Scientist: The target is tetratricopeptide repeat protein 9C: MEPVNYERVREYSQKVLERQPNNAKALYRAGVAFFHLQDYDQARHYLLAAINRQPKDANVRRYLQLTQSELSSYHRKEKQLYLGMFG

The starting antibody Fv is: VH: EVQLVESGGGLVQPGGSLRLSCAASGFTFSSSLMNWVRQAPGKGLEWVSYILQVIDSKYYADSVKGRFTISRDNAKNSLYLQMNSLRAEDTAVYYCARGQTSVLRGIVYSTFDYWGQGTLVTVSS VL: DIVMTQSPLSLPVTPGEPASISCRSSQSFLRRNRNSYLDWYLQKPGQSPQLLIYLVSNRASGVPDRFSGSGSGTDFTLKISRVEAEDVGVYYCMQSRFLLTFGQGTRLEIK

Predicted complex (target, then binder):
């Protein structure tokens, strides 16, 4: 199974969004790409926009839930690193 | 016409509870990110909480985490803030604000494009 | 939470003169360096806040071109090329990359 190149998926999806800003598939694919690139704040923004277009889409909801979990964990880690650097 | 009308403010003693409501009209409420922002008298704006279109996706400022609960009822076009264990520093005008999500050159962003007039919460002994 | 620090907090300006307001974040937005989610809001006396600038440098609809935004990383600036009487109010920067945080506000006054 070939690994997905999420940087390419992000680039292509954002190019689609330049011409089709309401394209739900492109919003979803960009959000998923940002998630796998560990950019959870960006993933949240794109998946939010995707859920606006397809509010009952189970895949968008799943990735939003995953992203929320990672953001909670990420914020705890950043606080610990910050305190460790200065404390 | 987009309208946001806050209600439920009042005087409450420290340690008490209060529930704020925001009635929305003029837009598709269920598709909008919704926010609470507060402003202490003579002070600046402080973001309190927002809730995504999906009811289980809620976020809080550290200053209110564990004490305040944001919720929405999409059937009633209403946003709520349940405030427990109130403290003097929670005294503020509480604004309901709509988050508008847009795309510019492939970048998704959100802004607070409509705000209510606010409801005053006073926490005093 | 990310702390947004504005300076100055009070800015008296003679009409027709330029004004500049700084906003500094406690953490860089440059990780994966794609987007800086930095907005500016204006709260005129007795009014609710209104959007002025979004995504660092983009003017909201109806905002005059004498307003401009710039910056990256941790340092952002709002400039007014020629202050007018209608510009009086409190200016807030806000970050929305890591939840939401407002700066303390800068009160612009006509002297």
């Amino acid at each position: 199974m070939e690994p997905v190149n999420y940087e390419r998926v992000r680039e292509y999806s954002q190019k689609v969004l330049e011409r089709q800003p309401n394209n739900a598939k492109a919003l979803y694919r960009a959000g998923v790409a940002f998630f796998h690139l560990q950019d959870y704040d960006q993933a949240r923004h794109y998946l939010l926009a995707a859920i606006n277009r397809q509010p009952k889409d189970a895949n968008v909801r799943r990735y939003l839930q995953l992203t929320q979990s990672e953001l909670s964990s990420y914020h705890r880690k950043e606080k610990q690193l910050y305190l460790g650097m200065f404390g | 016409e987009v309208q946001l009308v806050e209600s439920g403010g009042g005087l409450v003693q420290p340690g008490g509870s209060l529930r704020l409501s925001c009635a929305a009209s003029g837009f598709t409420f269920s598709s909008s990110l919704m926010n609470w922002v507060r402003q202490a008298p003579g002070k600046g704006l402080e973001w309190v909480s927002y809730i995504l279109q999906v009811i289980d996706s809620k976020y809080y400022a550290d200053s209110v985490k564990g004490r305040f609960t944001i919720s929405r009822d999409n059937a009633k076009n209403s946003l709520y803030l349940q405030m427990n264990s109130l403290r003097a520093e929670d005294t503020a005008v509480y604004y309901c604000a709509r988050g508008q999500t847009s795309v510019l050159r492939g970048i998704v962003y959100s802004t607070f494009d409509y705000w209510g007039q606010g409801t005053l919460v006073t926490v005093s002994s | 939470d990310i702390v947004m620090t504005q300076s100055p907090l009070s800015l008296p300006v003679t009409p027709g003169e330029p004004a500049s307001i700084s906003c500094r974040s406690s953490q860089s937005f440059l990780r994966r360096n794609r987007n800086s989610y930095l907005d500016w809001y204006l709260q005129k006396p007795g009014q609710s806040p209104q959007l002025l600038i979004y995504l660092v440098s983009n003017r909201a609809s109806g905002v005059p071109d004498r307003f401009s935004g710039s910056g990256s990383g941790t340092d952002f600036t709002l400039k007014i090329s020629r202050v007018e009487a209608e510009d009086v109010g409190v200016y807030y920067c806000m970050q929305s990359r890591f939840l939401l945080t407002f700066g303390q506000g800068t009160r612009l006054e006509i002297k």

Where does it sit?

Colleague: On a mostly helical surface around His45, Tyr46 and Ala49. H: and L: mark the binder's heavy and light chains, each numbered sequentially; target residues have no prefix. All structures and binding effects here are model predictions, not experimental findings.

Scientist: The first trial is L:Gln27Ile, where the glutamine grazes Glu78. Is predicted binding up, down or flat?

Colleague: Flat. Isoleucine rests against Tyr82, apparently too peripheral a contact to matter, so the starting design stays.

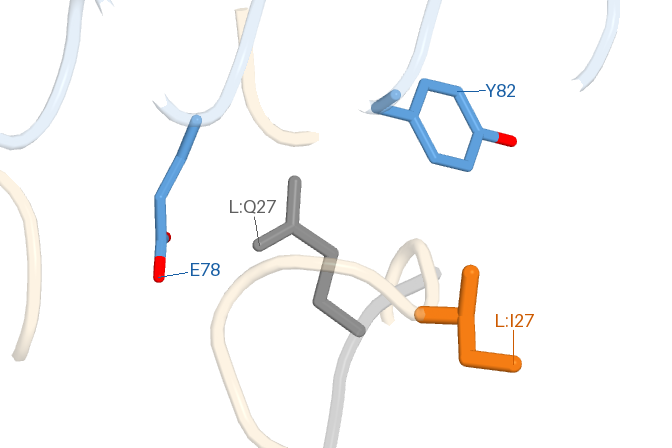
L:Gln27Ile with Glu78 and Tyr82; close-ups show the old side chain gray, the new one orange and target residues blue. The close-ups each come from a single predicted structure, whose polar contacts are dashed; the description keeps to bonds found in a majority of the models.

Scientist: L:Arg31 lies against Tyr74 and hydrogen-bonds to it. With L:Arg31Lys, is the binder predicted to attach better?

Colleague: No, about as before, and the edit is dropped. Lysine makes no lasting contact, suggesting that the Tyr74 interaction is dispensable.

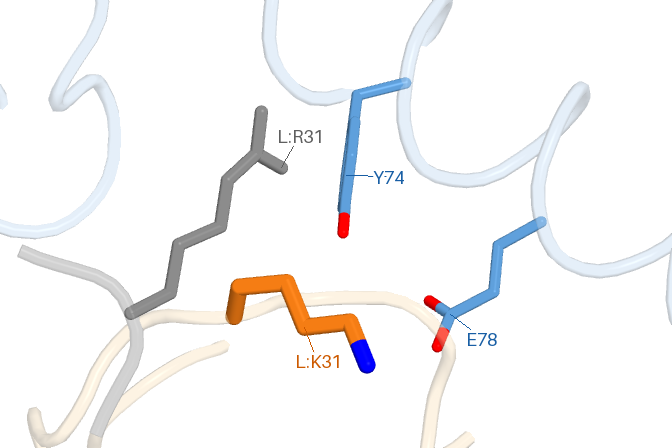
L:Arg31Lys with Tyr74 and Glu78.

Scientist: Next come H:Ser102Gly and L:Tyr37Trp. The serine has no stable contact; the tyrosine touches Gln42 and His45, hydrogen-bonding to Gln42. Does this outperform the best design so far?

Colleague: Yes, in the prediction, and both edits carry forward. Tryptophan gives up that bond but covers Asp41, Gln42 and His45. Glycine brushes Arg53, while neighboring H:Thr101 gains hydrogen bonds to Asn52 and Arg53. The broader ring or a more flexible loop could be responsible.

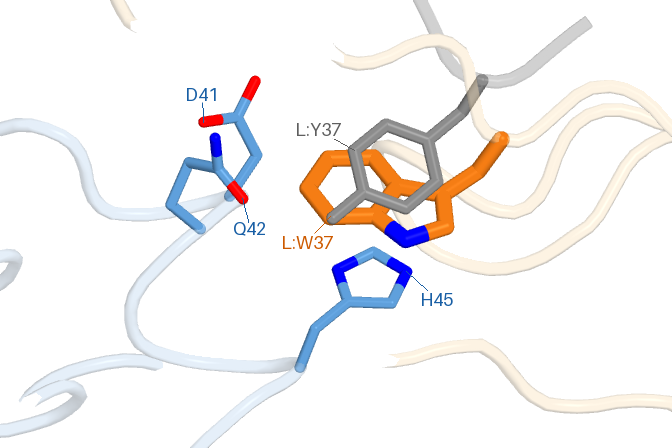
L:Tyr37Trp with Asp41, Gln42 and His45.

Scientist: Suppose we add H:Leu52Ile and H:Gln100Tyr. The leucine only skims Leu48 and Leu64, and the glutamine has no steady partner. An upgrade?

Colleague: Yes, a predicted upgrade, and both stay. Isoleucine packs against Leu48 and Ile51, and H:Ser31 gains a backbone hydrogen bond to Asn52 as H:Gln53 loses its bond there. The tyrosine finds no partner either. A closer hydrophobic fit is plausible, though neither edit is tested alone.

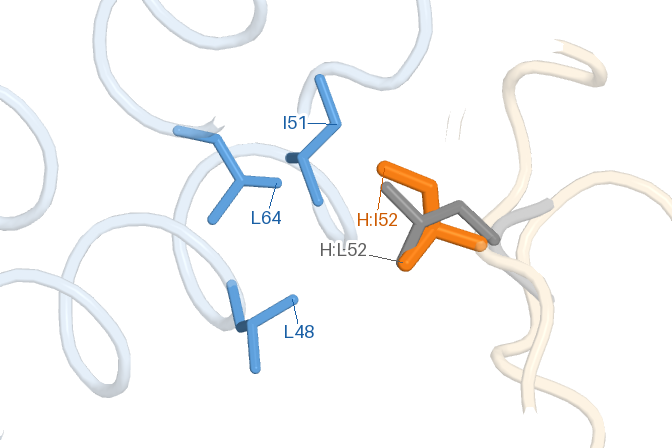
H:Leu52Ile with Leu48, Ile51 and Leu64.

Scientist: Now H:Ser32Tyr with H:Val108Ile. The serine grazes Asn52; the valine nestles against His45, Tyr46 and Ala49. Is this a poorer binder?

Colleague: Yes, a far poorer one by prediction, so neither is kept. Isoleucine touches the same residues and tyrosine has no lasting contact, which leaves the loss unexplained.

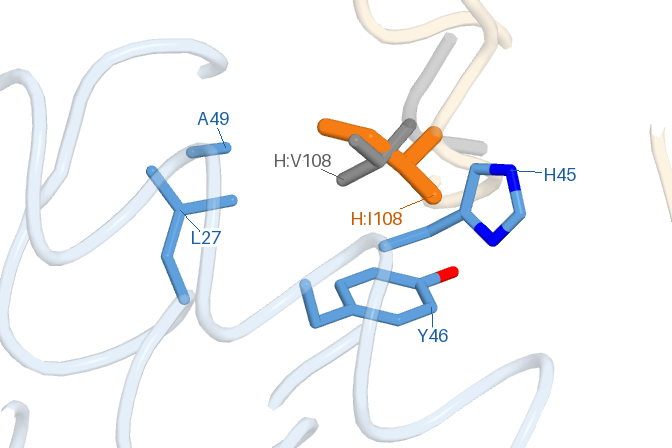
H:Val108Ile with Leu27, His45, Tyr46 and Ala49.

Scientist: Would H:Val108Ile alone, at that same patch, be expected to raise or lower binding?

Colleague: Lower it sharply, so valine stays. Isoleucine gains a backbone hydrogen bond to Tyr46 but leaves Ala49, and H:Ser31, H:Val54 and H:Thr101 lose contacts. The spot probably lacks room for an extra carbon.

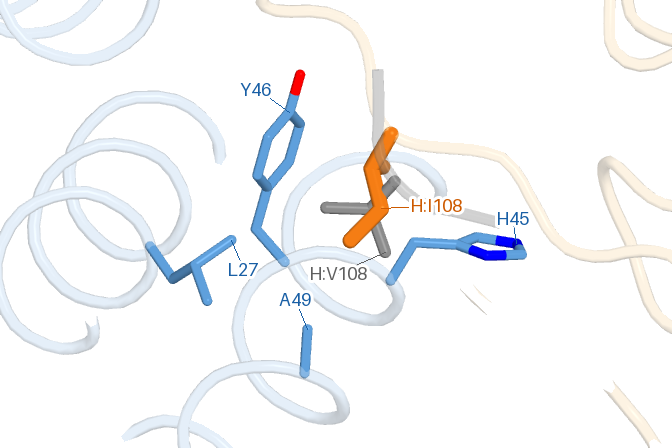
H:Val108Ile with Leu27, His45, Tyr46 and Ala49.

Scientist: Take H:Ser31Thr and H:Arg105Ile. The serine's backbone bonds to Asn52, and the arginine brushes Glu18. Up, down or flat?

Colleague: Down in the model, and both are dropped. Threonine keeps the bond, isoleucine packs against Glu18, and L:Arg97 loses its backbone bond to Arg44. Replacing a positive group with a hydrocarbon beside an acid may hurt, but the edits aren't separated.

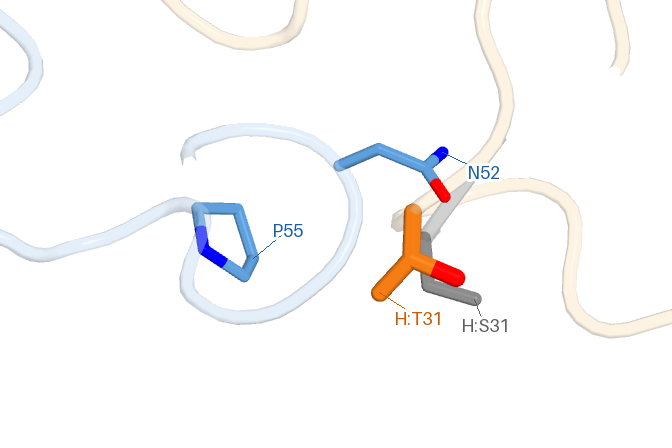
H:Ser31Thr with Asn52 and Pro55.

Scientist: H:Ile107 skims Gln14 and Tyr46. L:Arg97 forms salt bridges with Asp41 and Glu78, and a backbone bond to Arg44. Does the binder attach better after H:Ile107Leu and L:Arg97Leu?

Colleague: No, it is predicted to attach less well, so neither stays. H:Leu107 skims the same residues, while L:Leu97 keeps only packing against Asp41. Lost charge pairing is the likelier cause, even though L:Arg32 picks up Glu78.

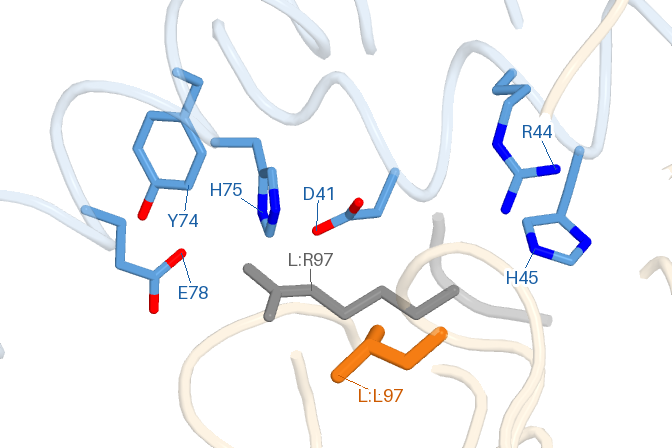
L:Arg97Leu with Asp41, Arg44, His45, Tyr74, His75 and Glu78.

Scientist: How about H:Val103Leu with L:Leu99Gln? The valine rests on Pro21, and the leucine grazes Arg44. Do they outperform the best design so far?

Colleague: No, the variant is predicted to underperform badly and is discarded. H:Leu103 reaches Leu17, Pro21 and Leu27, and the glutamine brushes His75, but hydrogen bonds from H:Ser31 to Asn52 and H:Tyr50 to Arg44 disappear. Either edit might shift the binder, so added contacts need not help.

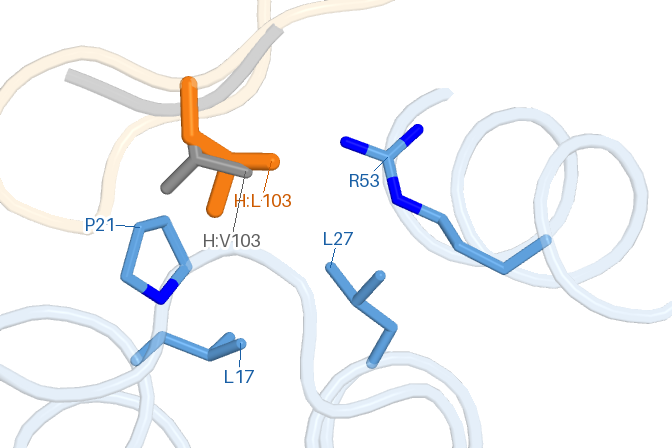
H:Val103Leu with Leu17, Pro21, Leu27 and Arg53.

Scientist: L:Ser96 makes backbone hydrogen bonds to Arg44 and His45. Would L:Ser96Pro be an upgrade?

Colleague: Yes, the model favors it, and it carries forward. Proline keeps the His45 bond, though both it and L:Arg97 lack backbone bonds to Arg44. H:Tyr50 now hydrogen-bonds to Gln68, H:Ser110 bonds to His45, and H:Asp62 forms a salt bridge with Lys79. Proline restricts the backbone, perhaps holding the loop in a suitable shape.

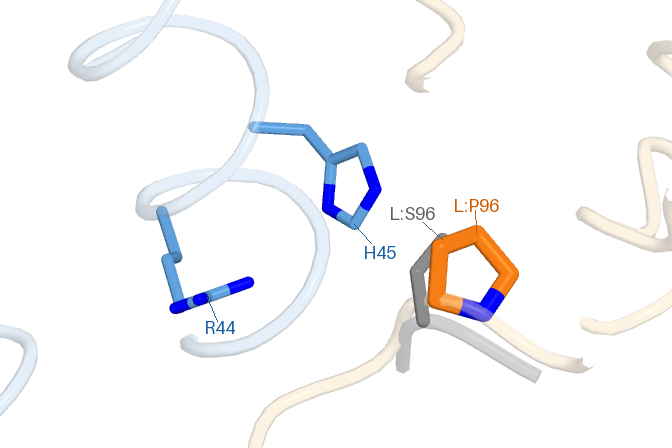
L:Ser96Pro with Arg44 and His45.

Scientist: On this background, consider H:Ser32Tyr and H:Val108Ile again. The serine has no firm contact; the valine still meets His45, Tyr46 and Ala49. A poorer binder?

Colleague: Yes, predicted to be much poorer, and again set aside. Tyrosine grazes Asn52 and isoleucine loses Ala49, consistent with crowding at H:108.

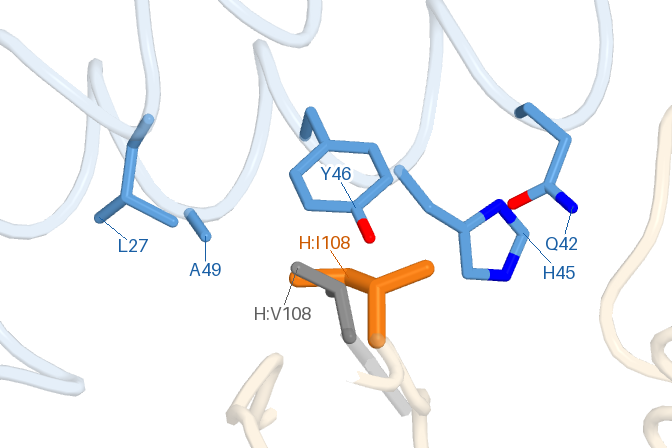
H:Val108Ile with Leu27, Gln42, His45, Tyr46 and Ala49.

Scientist: Pair H:Val108Ile instead with H:Gly99Leu, where the glycine has no steady contact. Would that raise or lower binding?

Colleague: Lower it, the model suggests, though less steeply; neither is kept. Leucine finds no partner. Isoleucine again trades Ala49 for a backbone bond to Tyr46, and H:Ser31 releases Asn52. The larger side chain at H:108 remains the suspect.

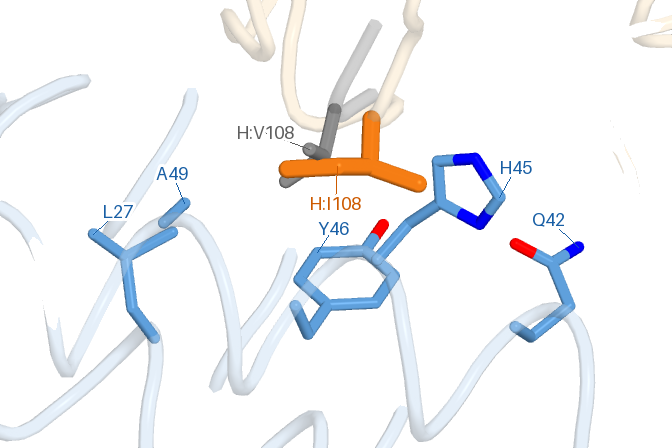
H:Val108Ile with Leu27, Gln42, His45, Tyr46 and Ala49.

Scientist: Now H:Gly99Leu with H:Thr101Ser, where the threonine lies against Ala49. Up, down or flat?

Colleague: Computed binding is flat, so the best design so far stands. Serine still meets Ala49, and leucine remains without a partner. The threonine's methyl group seems unnecessary.

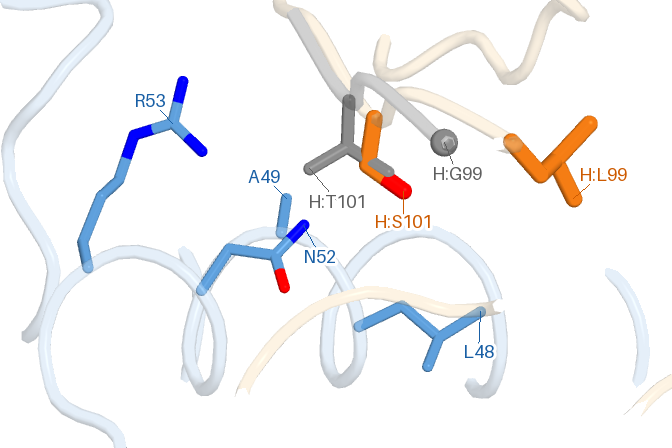
H:Thr101Ser and H:Gly99Leu with Leu48, Ala49, Asn52 and Arg53.

Scientist: H:Ile52 currently packs against Leu48 and Leu64. Does the binder attach better with H:Ile52Pro?

Colleague: No, far less well in the prediction, so isoleucine stays. Proline reaches only Leu48, and the bonds from H:Ser31 to Asn52 and H:Tyr50 to Gln68 go. It probably covers less of the hydrophobic patch and may distort the loop.

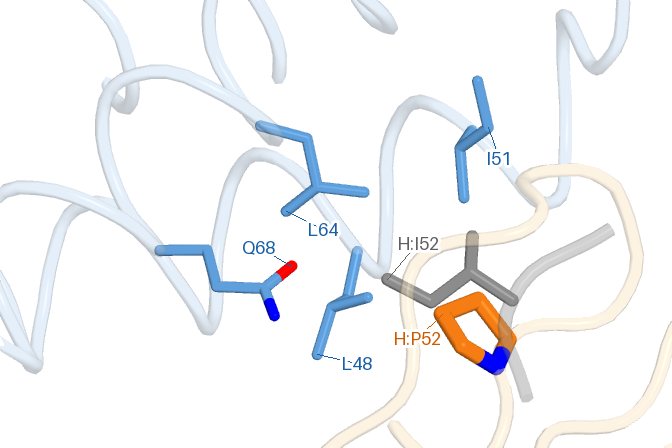
H:Ile52Pro with Leu48, Ile51, Leu64 and Gln68.

Scientist: Combine H:Ser32Tyr, at a serine with no firm contact, and H:Thr101Ser, at the threonine on Ala49. Does that outperform the best design so far?

Colleague: No, they are predicted to perform alike, and the pair is left out. H:Ser101 keeps Ala49 and adds a backbone bond to Arg53, while tyrosine brushes Asn52. That tolerance further implicates H:Val108Ile in the earlier pairings.

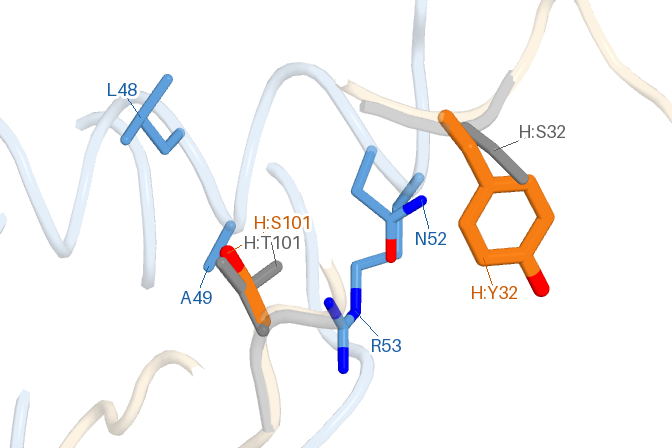
H:Thr101Ser and H:Ser32Tyr with Leu48, Ala49, Asn52 and Arg53.

Scientist: Suppose we swap in H:Tyr50His and L:Arg32Gly. The tyrosine leans on Arg44 and hydrogen-bonds to it and Gln68; the arginine skims Leu37 and Asp39. An upgrade?

Colleague: No, the model calls it a wash, and neither is adopted. Histidine keeps only the Arg44 bond, and glycine grazes Asp39. The Gln68 bond appears expendable.

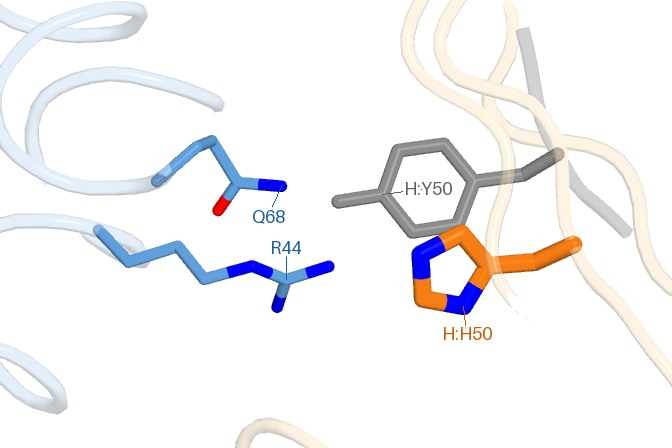
H:Tyr50His with Arg44 and Gln68.

Scientist: Which design comes out best overall?

Colleague: The one carrying H:Leu52Ile, H:Gln100Tyr, H:Ser102Gly, L:Tyr37Trp and L:Ser96Pro. Its predicted binding is far better than the starting design's, with moderate confidence in the interface. Its sequence is: VH: EVQLVESGGGLVQPGGSLRLSCAASGFTFSSSLMNWVRQAPGKGLEWVSYIIQVIDSKYYADSVKGRFTISRDNAKNSLYLQMNSLRAEDTAVYYCARGYTGVLRGIVYSTFDYWGQGTLVTVSS VL: DIVMTQSPLSLPVTPGEPASISCRSSQSFLRRNRNSWLDWYLQKPGQSPQLLIYLVSNRASGVPDRFSGSGSGTDFTLKISRVEAEDVGVYYCMQPRFLLTFGQGTRLEIK

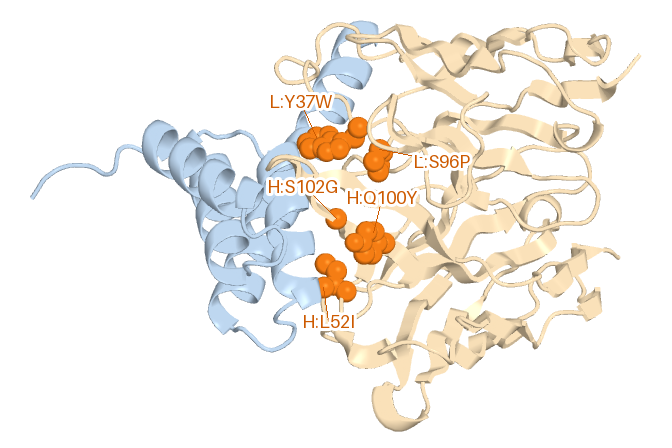
The final complex, with the target pale blue, the binder pale orange and changed side chains as orange spheres.

Scientist: So what does this target want?

Colleague: The predictions favor a close fit around His45: a compact valine at H:108 against His45, Tyr46 and Ala49, and proline at L:96 with its backbone bonded to His45. They favor a branched hydrophobic residue at H:52, on Leu48 and Leu64. From paired edits, and so less certainly, they favor tryptophan at L:37 over Asp41, Gln42 and His45, arginine at L:97 near Asp41, and valine at H:103 on Pro21. Threonine or serine suits H:101, while L:27 and L:31 tolerate the changes tried. Above all, the predictions argue against isoleucine at H:108 and proline at H:52.